Scientist: The target is 6-carboxy-5,6,7,8-tetrahydropterin synthase, or a domain of it: MHSITKTIDFCYGHRLLNYDGQCKHLHGHNGRIEIHVESNSLDEKGMVIDFTVIKETVKTWIDSNMDHRMILSKDDPLIPMLKDAGQPIYVMDSNPTAENIAKLVFNQVKSQGIDVKEIRLWETPTSYSSYSDIN

The starting design, our first template, is a 91-residue minibinder: QPLPSVNEDDLIVLLIQLFFRQQEKMRQKYENGELNGPNAIKEGESREERFYEIVNGVPVAVRIIETQDSATITVRGQGLSLTLPIDYFYR

Predicted starting complex, target first:
């Protein structure tokens, strides 16, 4: 079993709807995404996957869609006002928890043809949320 | 002529703008090696910056408190106060 991990940094703000904790208010992170890929075999160049592929696909998508944005649930009442004020947002179908953001990124990576094993999202230096396939 | 005013939405927009300015400062420090340089914030230290921004003709007080791995931005105007905490991950 061979494995590789690529990290991608981005910054975002968010808040959680219908939540009685501190995350109900807007707050921000320098997020770090870990992209874990595994294989029992290597390609002709001796790689699990070329890191350049991840950079050119996943990082490009993150930079264009999530980096420097307020990530908000589609039900967030702030959306019309923030759009009218020209603020950069990204709208999700679900509450923008670290778990749901990790799942969103996992599904995006899969859709780009990368057989990702696990996505970890670090919102702080000491904690991450993880999403992975079940066999 | 209506008097200048600031509401909660105006403060939210200001907070978001200040957040992205703060994040860009941190990205530049990280890329330039300044997070571990001679002027870097030490463990256990905090630094505070205070200034005013003019929003719809009204001065809004801004306070930013920064540590090695966090910042908090507070804006105050016309009886309203909003805070945005930030967690950094560049170390």
């Amino acid at each position: 079993m061979h494995s590789i991990t690529k990290t991608i940094d981005f910054c975002y703000g968010h808040r959680l709807l219908n939540y009685d904790g501190q995350c109900k208010h807007l707050h921000g992170h320098n997020g770090r995404i870990e992209i874990h890929v595994e294989s029992n075999s290597l390609d002709e160049k001796g790689m699990v996957i070329d890191f350049t592929v991840i950079k050119e696909t996943v990082k490009t998508w993150i930079d264009s869609n999530m980096d420097h944005r307020m990530i908000l649930s589609k039900d967030d009442p702030l959306i019309p006002m923030l759009k009218d004020a020209g603020q950069p947002i990204y709208v999700m179908d679900s509450n923008p928890t670290a778990e749901n953001i990790a799942k969103l990124v996992f599904n995006q990576v899969k859709s780009q043809g990368i057989d990702v094993k696990e996505i970890r999202l670090w919102e702080t230096p000491t904690s991450y949320s993880s999403y992975s396939d079940i066999n | 002529q209506p008097l200048p005013s600031v509401n909660e939405d105006d403060l939210i927009v200001l907070l978001i703008q200040l957040f992205f300015r703060q994040q860009e400062k941190m990205r530049q420090k990280y890329e330039n090696g300044e997070l571990n340089g001679p002027n870097a914030i030490k463990e256990g230290e905090s630094r505070e910056e205070r200034f005013y921004e003019i929003v719809n003709g009204v001065p809004v007080a801004v306070r930013i408190i920064e540590t090695q791995d966090s910042a908090t931005i507070t804006v105050r105007g016309q009886g309203l106060s909003l805070t945005l905490p930030i967690d950094y991950f560049y170390r």

Where does it sit?

Colleague: Its first helix lies across target strands and reaches a target helix around M81, while its fourth strand pairs with the target's backbone at G28 and N30. All structures and effects here come from computed predictions of the interface, not measurements.

Scientist: Is the binder's Y30→W variant predicted to bind the target worse?

Colleague: No, about equally. Tyrosine in this first-helix position only grazes target R32, and tryptophan only grazes target D9 and R32, so the larger ring finds little extra to hold.

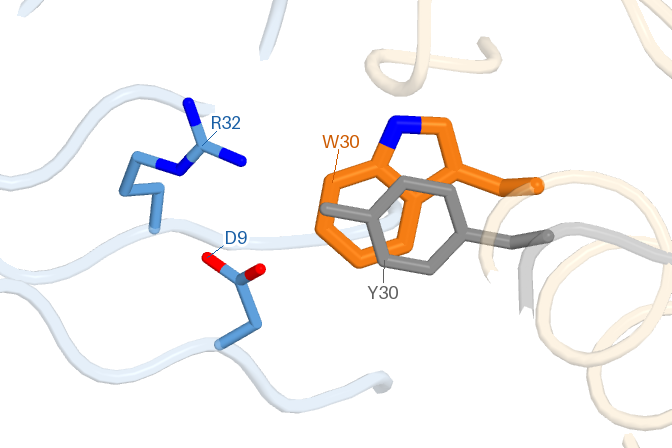
Y30→W near target D9 and R32, with the old side chain gray, the new one orange and target residues blue. These views use one predicted model apiece and draw its polar contacts as dashes; only those that persist from model to model count as bonds in the text.

Scientist: Good or bad for predicted binding: I86→V?

Colleague: Neither good nor bad. Both side chains are branched, suit the binder's fourth strand and merely brush target G28. The missing methyl group seems to matter little.

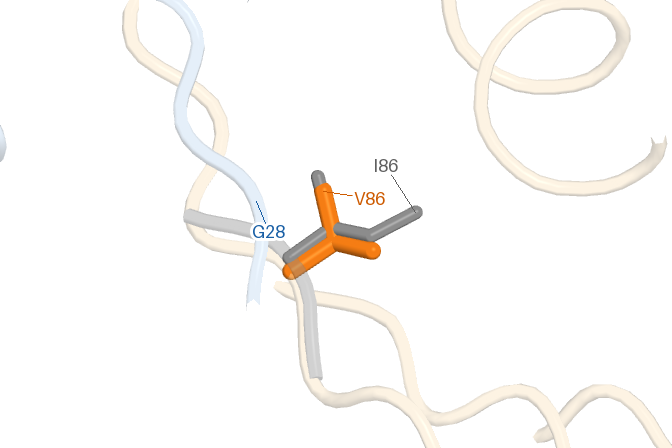
I86→V beside target G28.

Scientist: Is the R27→K variant worth pursuing for binding?

Colleague: Not for binding; the prediction is essentially unchanged. Neither positively charged side chain keeps a lasting contact with the target from this spot on the first helix.

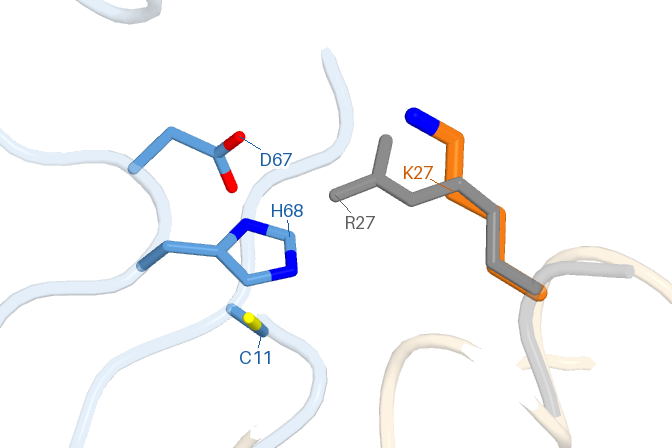
R27→K with target C11, D67 and H68.

Scientist: Should we expect I16→Y to weaken binding?

Colleague: Yes, greatly. Isoleucine on the first helix nestles against hydrophobic target L26, M70 and L82. Tyrosine keeps M70 but trades the others for target Q87 and P88, hydrogen-bonding to the P88 backbone. That bond apparently cannot make up for the lost hydrophobic fit.

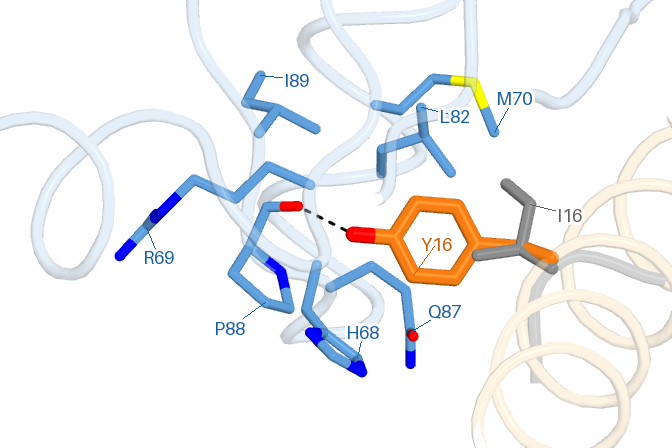
I16→Y among target M70, L82, Q87 and P88.

Scientist: Is I12→F good or bad for modelled binding?

Colleague: Very bad. Isoleucine, one helical turn from position 16, rests against target M81, whereas phenylalanine meets target L78. Binder F19 also loses target M70, and binder L84 loses target H27, suggesting that the bulky ring disturbs how the binder sits.

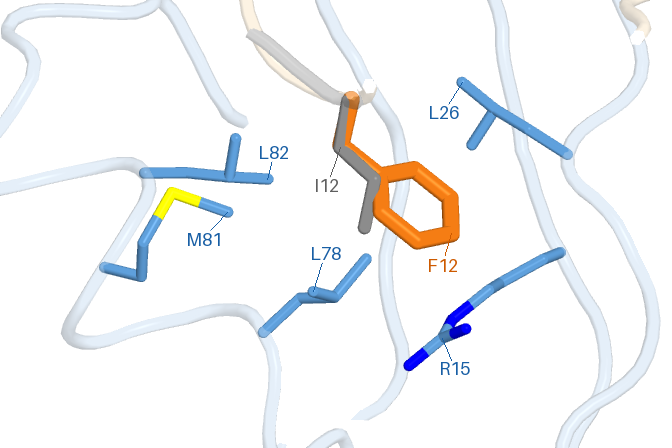
I12→F near target L78, M81 and L82.

Scientist: Is D9→L worth pursuing?

Colleague: No, it is predicted to bind far worse. Leucine touches target M81 as aspartate does, but further along the helix binder I12 and V13 both lose M81, and V13 loses target A85. A greasier side chain here may unseat its neighbours.

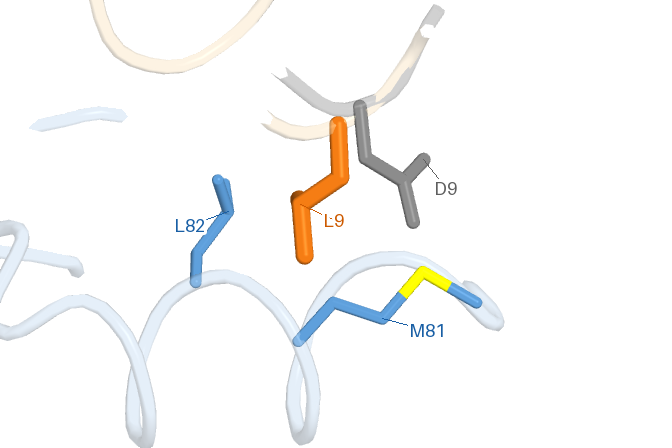
D9→L beside target M81 and L82.

Scientist: Is the F89→V variant expected to bind worse?

Colleague: No, better, and it becomes the template. In the binder's terminal loop, phenylalanine lies against target N30, R32, W122, T124 and P125. Valine exchanges P125 for target E123 and adds a hydrogen bond from its backbone to N30. Binder Y88 also reaches N30, and binder Y30 hydrogen-bonds to R32. The smaller side chain probably lets the backbone settle closer.

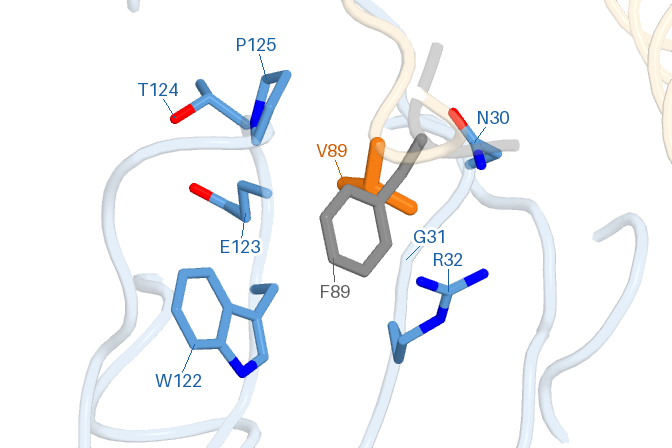
F89→V among target N30, R32 and W122 through P125.

Scientist: Good or bad for computed binding: Q23→N?

Colleague: Neither. Both amides touch target C11 from the first helix. Asparagine adds a hydrogen bond to the backbone of target H29, but binder V89 loses its bond to target N30, so the changes may cancel.

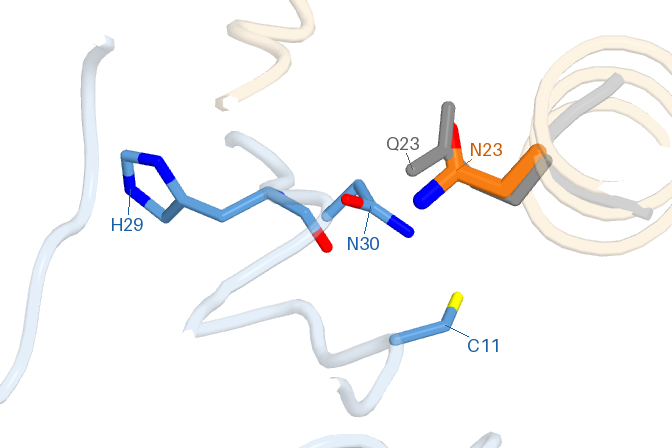
Q23→N with target C11, H29 and N30.

Scientist: Is R27→K worth pursuing on this template?

Colleague: Not for predicted binding, which stays level. Arginine now forms a salt bridge with target D67, while lysine has no stable contact. Giving up that charge pair appears to cost little.

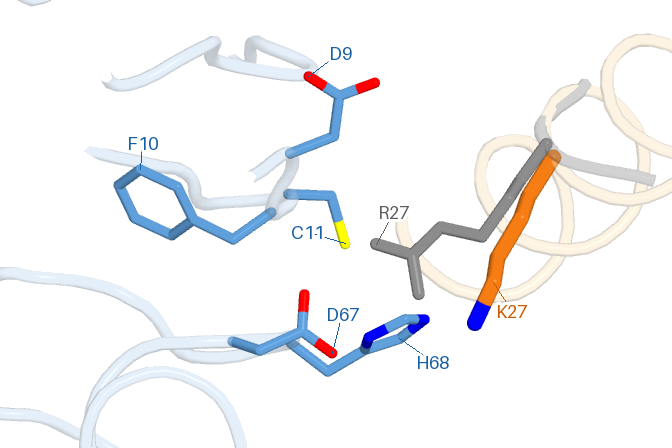
R27→K near target C11, D67 and H68.

Scientist: Is D87→H going to bind worse in the prediction?

Colleague: No, better, so it joins V89 in the template. Both residues pair the fourth strand's backbone with target G28 and N30. Histidine drops a contact with target T124, while binder F19 gains target M70 and binder F20 gains target P88. Removing a negative charge near target E123 may help, though the contacts don't establish that.

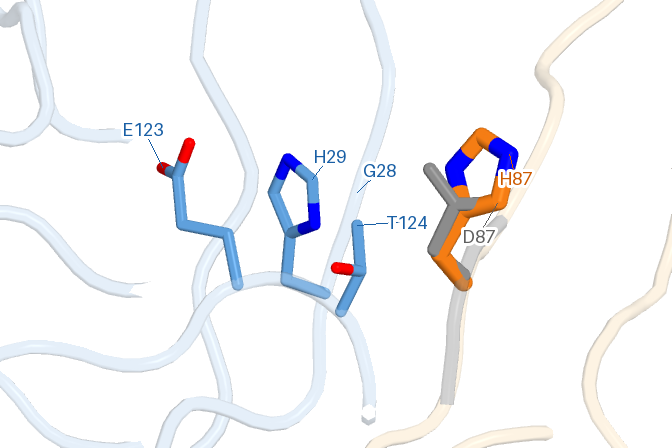
D87→H with target G28, H29, E123 and T124.

Scientist: Good or bad for expected binding: D9→E?

Colleague: Neither one. Glutamate preserves both the negative charge and the contact with target M81, so a little extra length seems acceptable here.

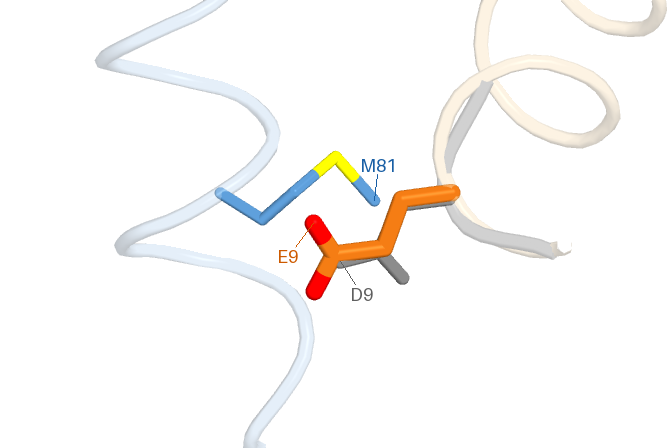
D9→E beside target M81.

Scientist: Does the F19→M variant deserve pursuing?

Colleague: Yes, it is predicted to bind better and becomes the template. Phenylalanine on the first helix contacts target Y12, G13, G28 and M70; methionine keeps only G13. However, binder Q23 gains hydrogen bonds to the target's Y12 backbone and N30, although binder V89 loses its bond to N30. A slimmer, flexible side chain may let the helix sit more favorably.

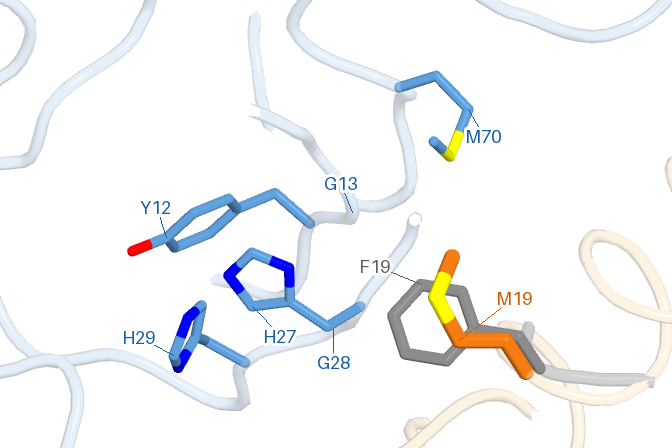
F19→M among target Y12, G13, G28 and M70.

Scientist: Is F20→I predicted to weaken binding?

Colleague: No, it comes out about equal. Phenylalanine, next along the helix, spreads over target H68, R69, M70 and P88, while isoleucine reaches only H68. Binder M19 picks up M70, which may compensate.

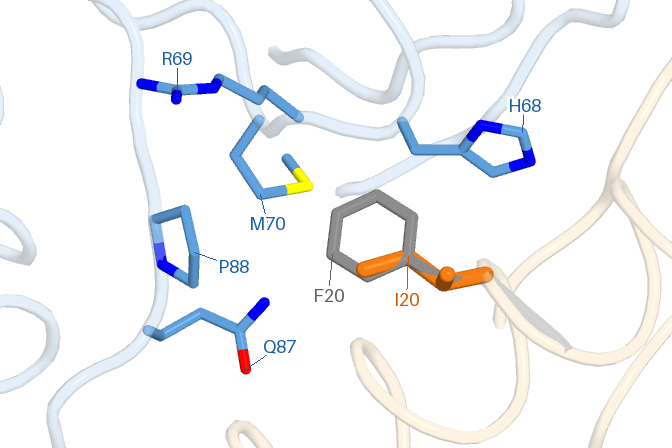
F20→I near target H68, R69, M70 and P88.

Scientist: And F20→D, good or bad?

Colleague: Neither, for predicted binding. Aspartate only skims target H68, and binder M19 again takes up target M70. Since even a small charged residue can stand in, the ring's broad contact looks dispensable on this template.

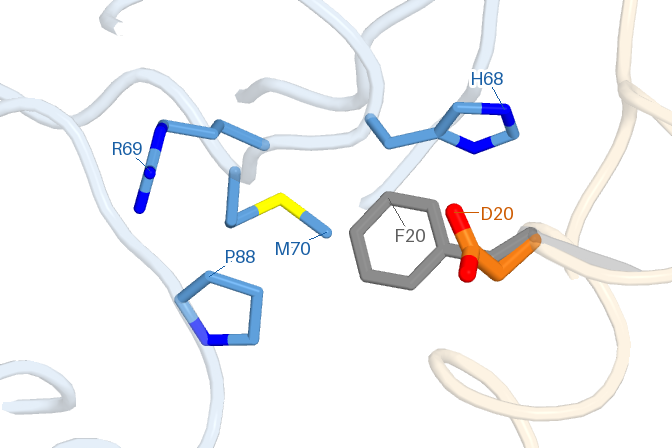
F20→D near target H68, R69, M70 and P88.

Scientist: Is D9→N worth taking further?

Colleague: Not for binding, which is modelled as about the same. Asparagine still meets target M81 without carrying a charge. Taken with glutamate and leucine, this suggests that polarity matters more than charge here, although leucine is judged on a different template.

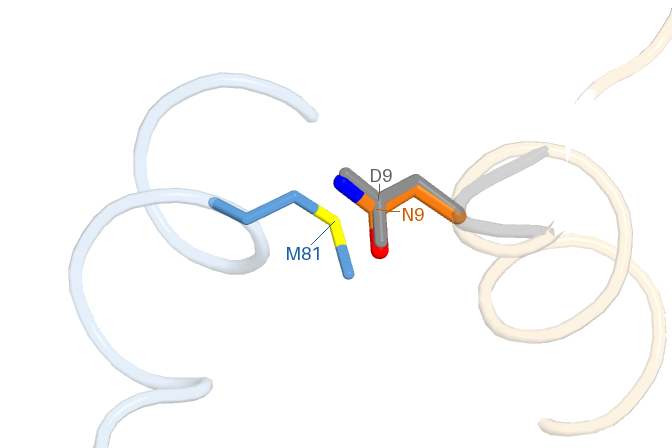
D9→N beside target M81.

Scientist: Is the Y88→T variant expected to bind worse?

Colleague: No, about equally. Threonine suits a strand and touches target N30 just as tyrosine does, so the end of the fourth strand appears not to need an aromatic ring.

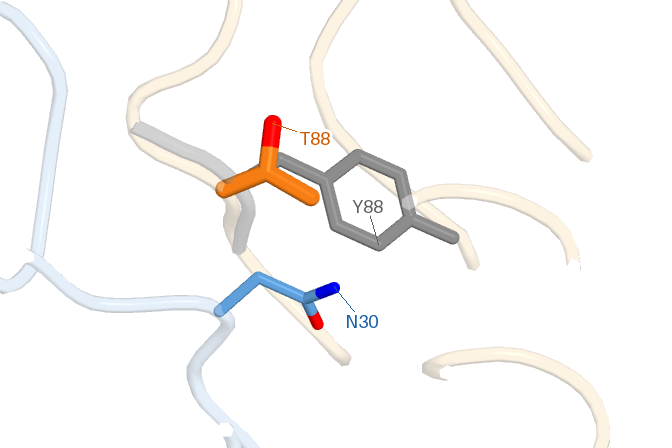
Y88→T beside target N30.

Scientist: Good or bad for predicted binding: M26→H?

Colleague: Neither. Histidine on the first helix rests against target N30, which methionine hardly reaches. Binder Y90 gains contacts with target D9 and R32 but loses its hydrogen bond to N30, so contacts shift without an evident net benefit.

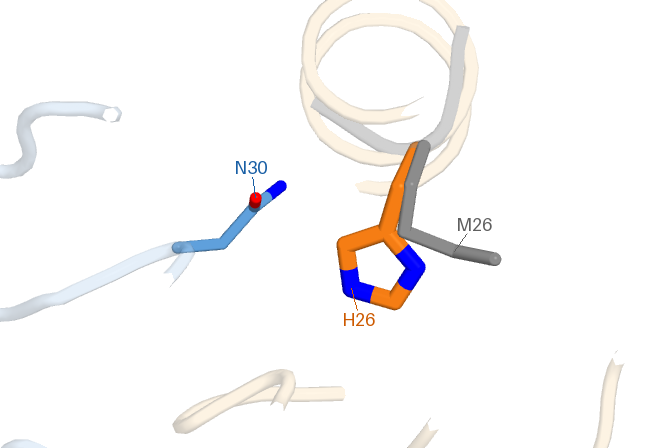
M26→H beside target N30.

Scientist: Is N7→S worth pursuing?

Colleague: Not for binding; the prediction hardly moves. This position lies in the loop before the first helix, where neither small polar residue consistently reaches the target.

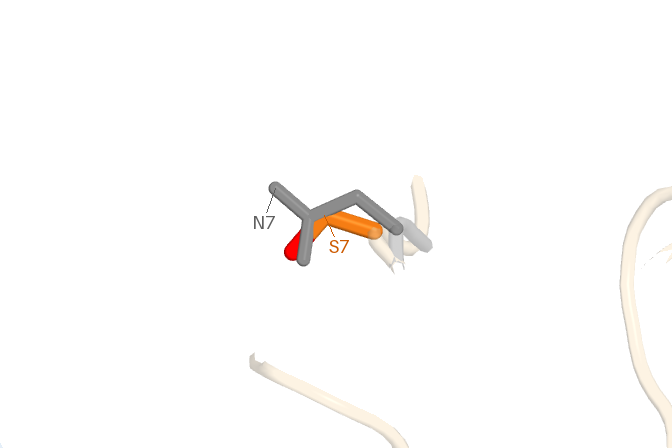
N7→S, with no target residue close enough to draw.

Scientist: Is the H87→S variant predicted to bind worse?

Colleague: No, much the same. Serine loses histidine's contact with target H29 but keeps the backbone bonds to target G28 and N30. That fits the idea that histidine's advantage comes from removing aspartate rather than adding a ring.

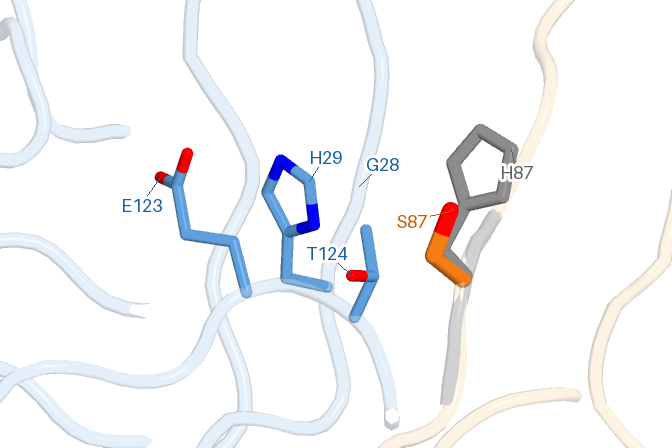
H87→S with target G28, H29, E123 and T124.

Scientist: Which design ranks best overall?

Colleague: The F19→M/D87→H/F89→V variant, predicted to bind far better than the start: QPLPSVNEDDLIVLLIQLMFRQQEKMRQKYENGELNGPNAIKEGESREERFYEIVNGVPVAVRIIETQDSATITVRGQGLSLTLPIHYVYR

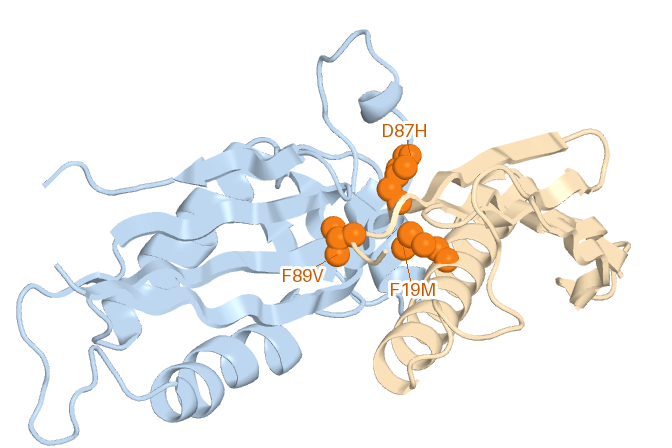
The whole final complex, with the target pale blue, the binder pale orange and the side chains that differ from the start as orange spheres.

Scientist: So what does this target want from a binder?

Colleague: The predictions favor a helix with branched hydrophobic residues, binder I12 and I16, against target M81, M70 and L82, with a polar residue at binder position 9. They strongly disfavor phenylalanine at 12, tyrosine at 16 and leucine at 9. At binder position 19, facing target G13, they prefer flexible methionine to phenylalanine.

They also favor a strand paired with target G28 and N30, carrying histidine or serine rather than aspartate at binder position 87, followed by compact valine at 89 against the target's W122 region. Binder positions 7, 20, 23, 26, 27, 30, 86 and 88 tolerate the substitutions tried. Overall, the predictions favor side chains that appear to let the helix and strand settle together over those that simply add bulk.